Mutating a nanobody against a Bacillus phage protein

The target is a phage protein from Bacillus, possibly a single domain of it.

Target sequence: MTRKEQFMELMKMTAIKGMTVFYFGVKMKDFPQEELIVNHVDNLDKKLEYIDKTYNDDMKHASGMVEITSFGHSLDMTTMPDDVIYEFDEEN

Starting nanobody, numbered sequentially along the chain: DVQLVESGGGLVQPGGSLRLSCAASESILRNNIMAWYRQGPGEQRELVAVISTVGEATYADSVKGRFTISRDNAKNMVYLLMSNLRPEDTAVYYCNRLFSTPWGQGTQVTVSS

Predicted complex (target, then binder):
């Protein structure tokens, strides 16, 4: 199972499992720091469509500039780290 | 609800320089990875430069060494300084959050003699 298939399978279970939050970590080329992007489940369908079209089976952007390095979902925000990027006001 | 406004494009000669600006709301810039994309005639939109929340930047190979992305969170601005411009840099340039799908109008850059 590819990393992209693992991502899509996990994310499709988000609403079914009653999770309200999903997230993915992003690393830029040549920098070791991962930045975590957190979304409300209402953004799920559009964000999955974007990532499916834009990132390859290894979860890397075709340009090689960006990689999605981690992903998951959570019941709510209480387990999220302090330094996350929130996209709750996203226009999706 | 979220608005990004690109500006600073124009007509420039090969070898010239131009600075693009992206104005965004405070909440977008302070907490987001920002990017510049471009779309040339008949081309798909391509990622050109990315800047992290803490100012670390990476570039497409085609522009590395010529373009510089920067952010000024106090002014809610993202910039793209383009130098040594080439005709193949001709495109509409767009600013956006790295994973956002709605696009602004963009700003046209034309590099021509």
């Amino acid at each position: 199972m590819t990393r992209k298939e693992q991502f899509m399978e996990l994310m499709k279970m988000t609403a079914i499992k009653g999770m309200t939050v999903f997230y993915f970590g992003v690393k830029m080329k040549d920098f070791p720091q991962e930045e975590l992007i957190v979304n409300h489940v209402d953004n799920l369908d559009k964000k999955l469509e974007y990532i499916d079209k834009t990132y390859n089976d290894d979860m890397k952007h075709a340009s090689g500039m960006v990689e999605i390095t981690s992903f998951g979902h959570s019941l709510d925000m209480t387990t999220m780290p302090d330094d996350v990027i929130y996209e709750f006001d996203e226009e999706n | 609800d979220v608005q990004l406004v690109e500006s600073g494009g124009g007509l420039v000669q090969p070898g010239g320089s131009l600075r693009l600006s992206c104005a965004a709301s405070e909440s977008i810039l302070r907490n987001n990875i920002m990017a510049w994309y471009r779309q040339g005639p008949g081309e798909q939109r391509e990622l050109v430069a990315v800047i992290s929340t803490v100012g670390e930047a990476t570039y497409a190979d085609s522009v590395k060494g010529r373009f510089t992305i920067s952010r000024d969170n106090a002014k809610n601005m993202v910039y793209l300084l383009m130098s040594n411009l080439r005709p193949e840099d001709t495109a509409v340039y767009y600013c956006n959050r790295l994973f956002s799908t709605p696009w602004g109008q963009g700003t046209q850059v034309t590099v021509s003699s």

All structures and changes in binding reported here are predicted, not measured.

The first step is S52→R + F99→W. Predicted binding falls far below that of the starting design, which remains the baseline. In that design, CDR2's S52 rests on target M28, while CDR3's F99 packs among target F24, V26, I37, Y50, I51, Y55 and I68 and makes a backbone hydrogen bond to K47. The variant has no reliable pose. Both replacements are larger, so crowding is plausible at either site.

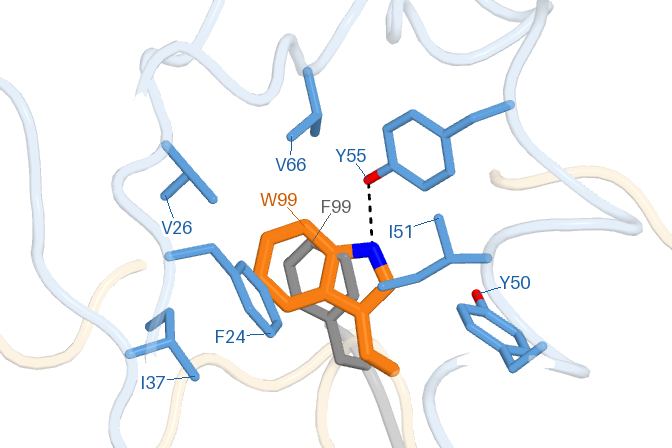
F99→W beside target F24, Y50 and Y55, with the old side chain gray, the new one orange and target residues blue. Here and below, any dashes link polar atoms that lie close in one sampled model; a bond that most other predictions lack is treated as absent in the text.

With N32→R + E56→V installed, the nanobody is expected to be a weaker binder. In CDR1, N32 only grazes the target, whereas R32 packs against target E87 and hydrogen-bonds to the backbone of F88. In CDR2, V56 keeps the contact E56 had with target F31. Binder I33 gains a backbone hydrogen bond to target E87 but loses I85, so the new polar contacts may come at the expense of hydrophobic packing.

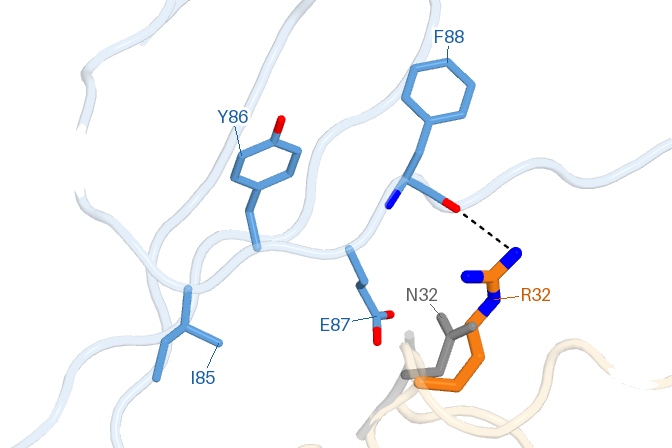
N32→R with target I85, Y86, E87 and F88.

T53→N + E56→Y produces weaker predicted binding. CDR2's T53 hydrogen-bonds to target E35 through both backbone and side chain, and packs on E35 and I85. N53 keeps only I85, while Y56 still meets target F31. Binder I33 loses I85, and S100 gains a hydrogen bond to target E91. Losing the bonds to E35 is a likely cost, though the step does not isolate it.

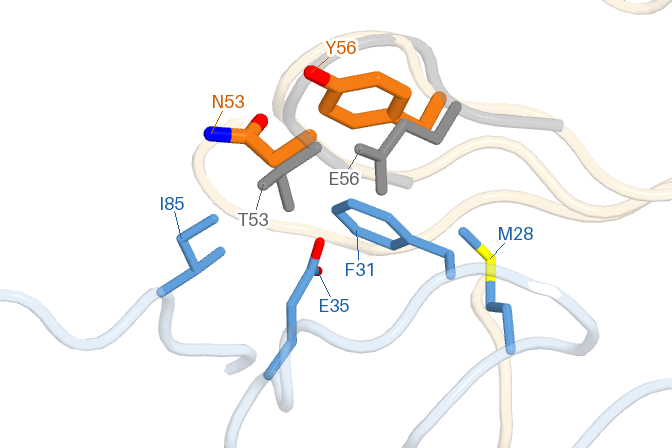
T53→N + E56→Y with target M28, F31, E35 and I85.

Computed binding by the I33→F + S52→F variant trails the baseline by a wide margin. CDR1's I33 normally lies against the target's strand residues V26, E35 and I85, and binder S52 against M28. The variant cannot be placed with confidence, perhaps because this surface lacks room for one or both rings.

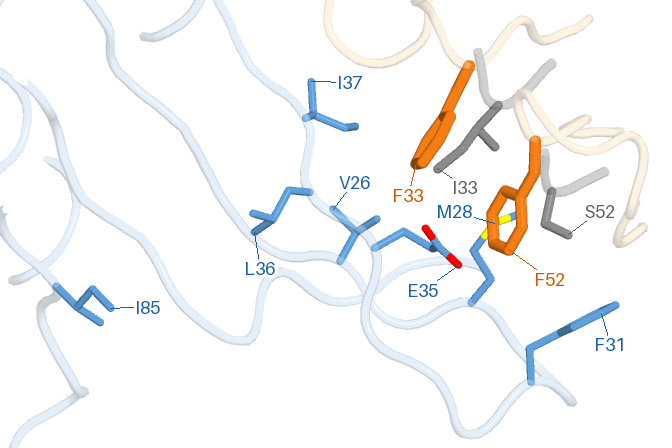
I33→F + S52→F with target residues including V26, M28, E35 and I85.

With A57→G + P102→I, the nanobody is predicted to be a better binder, and both mutations enter the baseline. CDR2's A57 brushes target M28 and F31, and G57 brushes only M28. In CDR3, P102 has no lasting contact, but I102 packs against target E91. Binder A60 also comes to rest on target M65. Adding glycine and removing proline both free the backbone, which may help the loops settle, but their contributions cannot be separated.

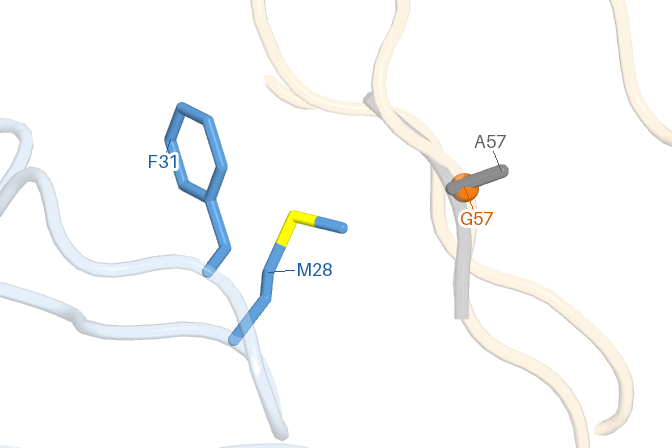
A57→G with target M28 and F31.

What L98→F + I102→G produces is much weaker predicted binding. CDR3's L98 packs on target V66 and I102 on E91, and the variant yields no dependable pose. A ring may fit poorly in the leucine's place, while glycine removes the side chain that reached E91.

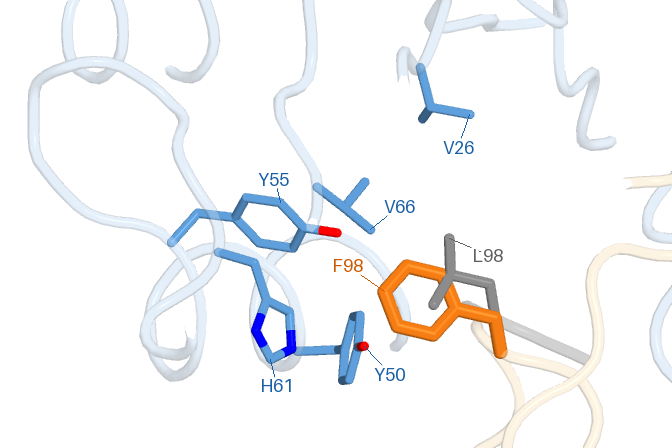
L98→F with target V26, Y50, Y55, H61 and V66.

Modelled binding by the I33→K + I51→L variant is far below the baseline, and its position on the target is uncertain. Binder I51, in CDR2, only skims target M28, while I33 covers V26, E35 and I85. Lysine might pair with E35, but it would also bring a charge against hydrophobic V26 and I85. That seems the likelier problem, although L51 could disturb CDR2 as well.

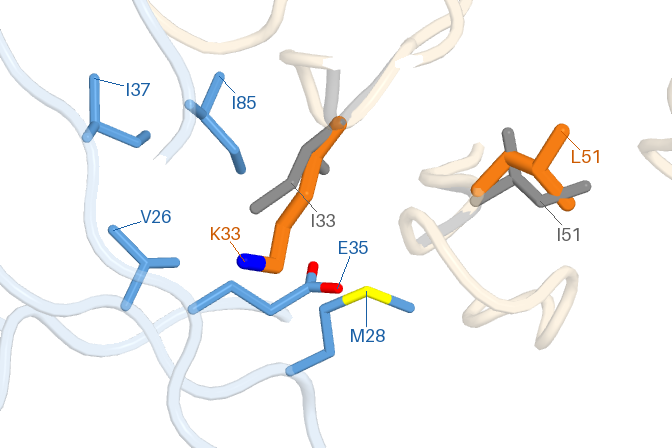
I33→K + I51→L laid onto the earlier design's pose, with target V26, M28, E35, I37 and I85.

Carrying Y59→L + L98→E, the nanobody is expected to be a much poorer binder. CDR2's position 59 stays at the fringe of target M65, and binder A60 loses its packing there. E98 hydrogen-bonds to target Y50 and Y55 but gives up the leucine's contact with V66. Those bonds may not repay the cost of removing water from a carboxylate in hydrophobic surroundings.

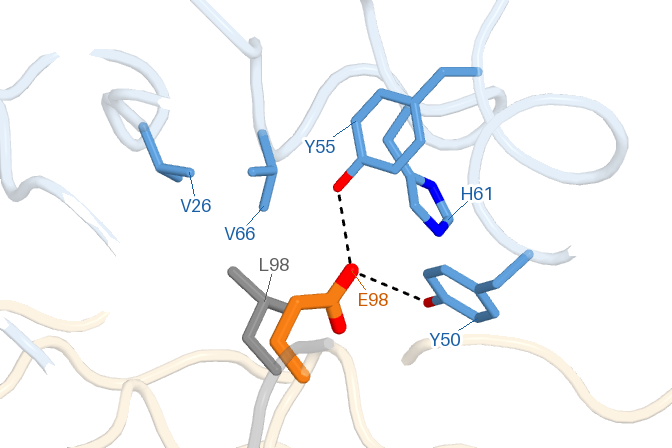
L98→E with target V26, Y50, Y55, H61 and V66.

N32→V + F99→I brings a large drop in predicted binding. V32 loses even the faint contacts N32 had with target I85 and E87. I99 keeps the backbone bond to target K47 and packs on F24, I37, K47 and Y50, but no longer reaches V26, I51, Y55 or I68. Binder I33 also loses V26, and A60 loses M65. The shorter, branched side chain appears to underfill the pocket between the target's strands and helix.

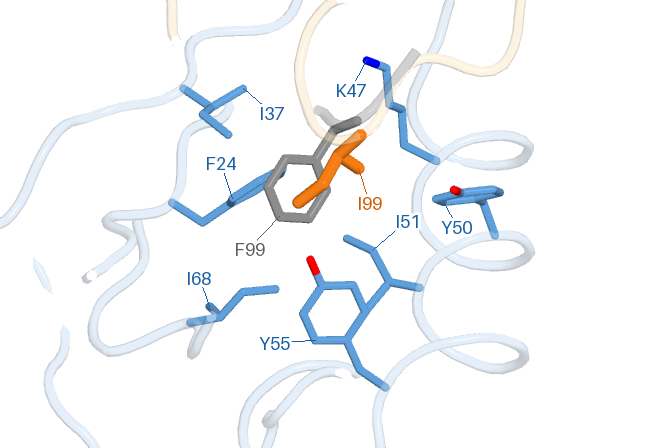
F99→I with target F24, I37, K47, Y50, I51, Y55 and I68.

Predicted binding by the L98→P + S100→D variant lags far behind the baseline, and no convincing pose emerges. Binder L98 sits on target V66, while S100 lightly touches K47 and E90. Proline restricts the backbone right beside binder F99, and aspartate puts a negative charge near target E90. Either could unsettle CDR3.

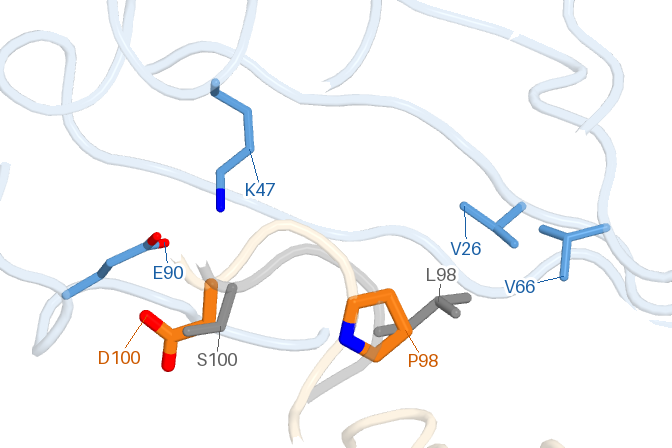
L98→P + S100→D laid onto the earlier design's pose, with target V26, K47, V66 and E90.

With R97→N + F99→L in place, the nanobody is modelled as a far weaker binder. CDR3's R97, which forms a salt bridge with target E90 in the starting design, only grazes E87, D89 and E90 in this baseline. N97 grazes N39 instead. L99 packs on target F24, N39, K47 and I51, losing the backbone bond and much of the pocket, including Y50 and Y55. The pose shifts: binder I33, V50 and L98 pick up target I37, V66 and V26 respectively, while A60 loses M65 and T101 loses Y50. The new packing does not seem to replace the aromatic anchor.

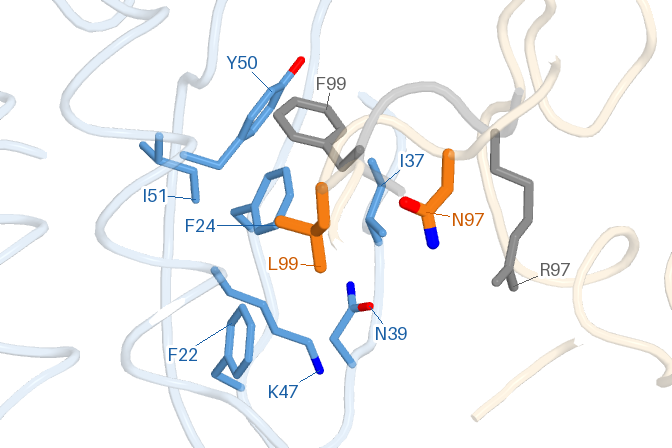
R97→N + F99→L with target residues including F24, N39, K47 and Y50.

The computed result of I33→W + T58→Y is much weaker binding. Binder I33 fits against target V26, E35 and I85, and CDR2's T58 against M28 and M65. The variant has no trustworthy pose, so excess bulk in place of these compact side chains is only an inference.

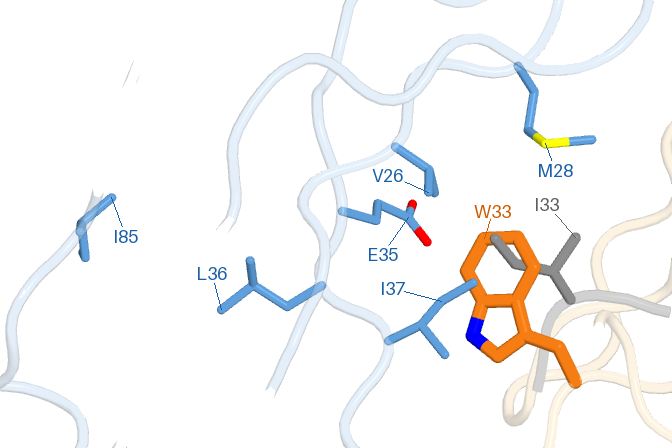
I33→W with target residues including V26, E35, I37 and I85.

Binding by the L98→F + T101→K variant is predicted to fall well short of the baseline, with its placement unresolved. Besides replacing the leucine on target V66, the step removes a CDR3 threonine that packs on Y50 and hydrogen-bonds to E90. A long, flexible lysine may reproduce neither contact. Both variants with F98 fare badly, which casts suspicion on the ring, but each has a second mutation.

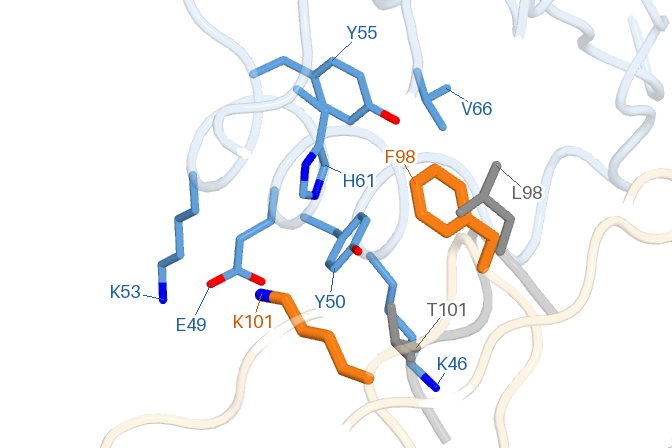
L98→F + T101→K with target residues including E49, Y50, K53 and V66.

With V50→F + F99→Y installed, the nanobody is expected to bind far less well, and it finds no clear pose. CDR2's V50 packs on target M28, where a ring may be too large. Tyrosine adds only a hydroxyl to binder F99, but that polar group could be hard to accommodate in a largely hydrophobic pocket.

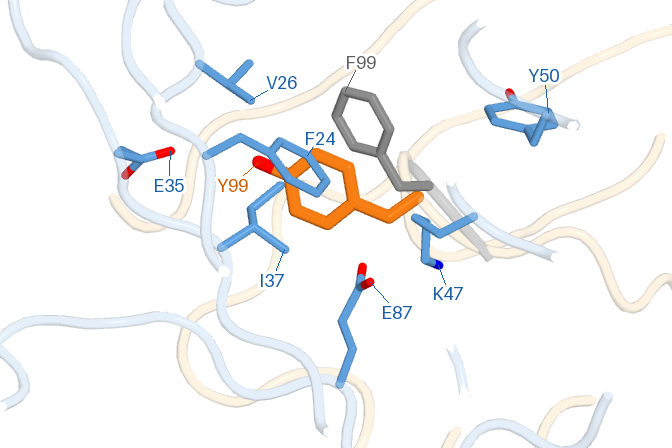
V50→F + F99→Y laid onto the earlier design's pose, with target residues including F24, V26, I37 and Y50.

What R97→K + F99→I gives is weaker predicted binding. K97 turns the arginine's glancing contacts into a salt bridge with target D89. I99 holds the backbone bond to target K47 but packs only on F24 and Y50. Target M65 gains contact with binder V50 and loses A60. The drop is smaller than with N32→V + F99→I, so the salt bridge may partly offset a poorly filled pocket.

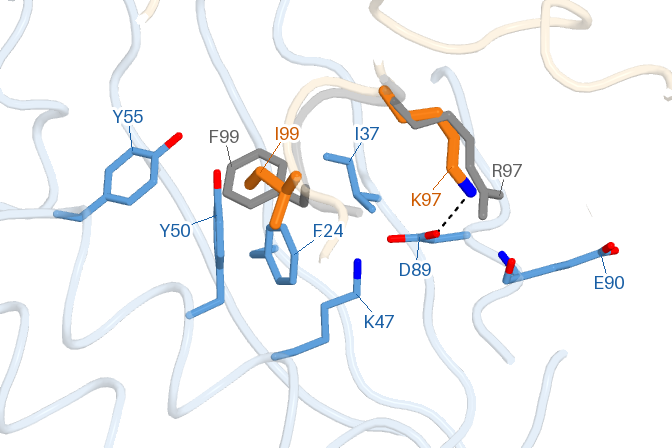
R97→K + F99→I with target residues including F24, Y50, D89 and E90.

Modelled binding by the R97→W + F99→I variant trails the baseline badly. W97 packs on target E87 and F88. I99 keeps the backbone bond to target K47 and reaches F24, Y50 and I51, still less than phenylalanine does, and binder A60 again loses M65. Alongside I99, lysine does better than tryptophan at 97, plausibly because this stretch of the target is acidic.

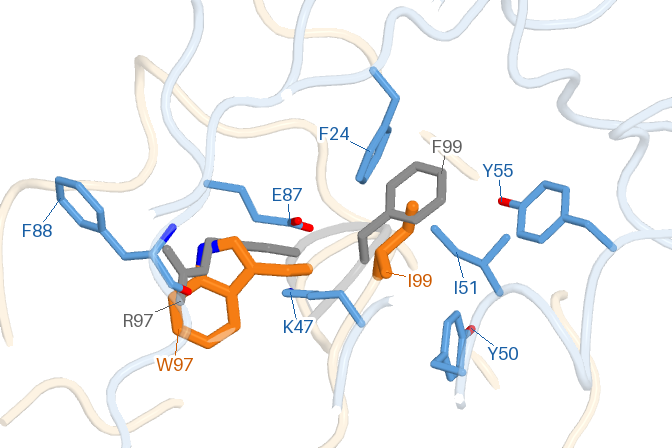
R97→W + F99→I with target residues including F24, Y50, E87 and F88.

With S52→N + Y59→F, the nanobody is predicted to be a stronger binder, and both mutations are kept. N52 retains the serine's packing on target M28 and extends it to E35. F59, like the tyrosine, hardly meets target M65. Binder A60 loses M65 here too, so that contact appears dispensable. The modest growth at 52 is the visible gain, though removing the hydroxyl at 59 may also contribute.

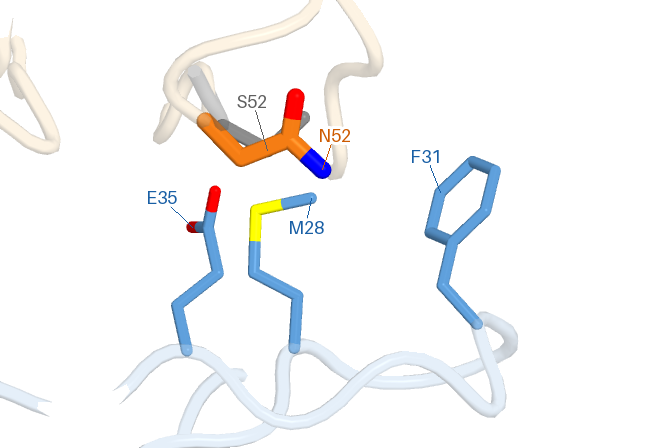
S52→N with target M28, F31 and E35.

The best design overall carries S52→N + A57→G + Y59→F + P102→I. Its predicted binding is far better than at the start, with moderate confidence in the modelled interface.

Final sequence: DVQLVESGGGLVQPGGSLRLSCAASESILRNNIMAWYRQGPGEQRELVAVINTVGEGTFADSVKGRFTISRDNAKNMVYLLMSNLRPEDTAVYYCNRLFSTIWGQGTQVTVSS

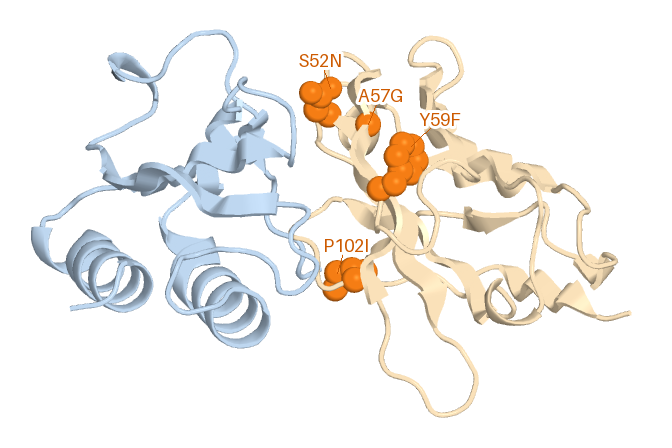
The whole final complex, with the target pale blue, the binder pale orange and side chains that differ from the start as orange spheres.

The predictions favor phenylalanine at binder position 99, filling the pocket of target F24, V26, I37, Y50, I51, Y55 and I68 while its backbone bonds to K47. Beside it, they favor leucine at 98 on target V66 and threonine at 101 on Y50. Along the target's strands they favor compact side chains: binder I33 on V26, E35 and I85, V50 and T58 on M28, N52 between M28 and E35, and T53 hydrogen-bonded to E35. The framework adds L47 on target H61 and M65, and a salt bridge from D61 to target K29, though these go unvaried.

The predicted gains come from modest mutations around that core. The changes to avoid are replacing F99, putting a ring, charge or proline at 98, placing bulk or charge at 33, and adding large side chains at 50, 52 or 58. Every mutation is tested in a pair, so these preferences are inferences, firmest at 98 and 99, where several different replacements all accompany weaker predicted binding.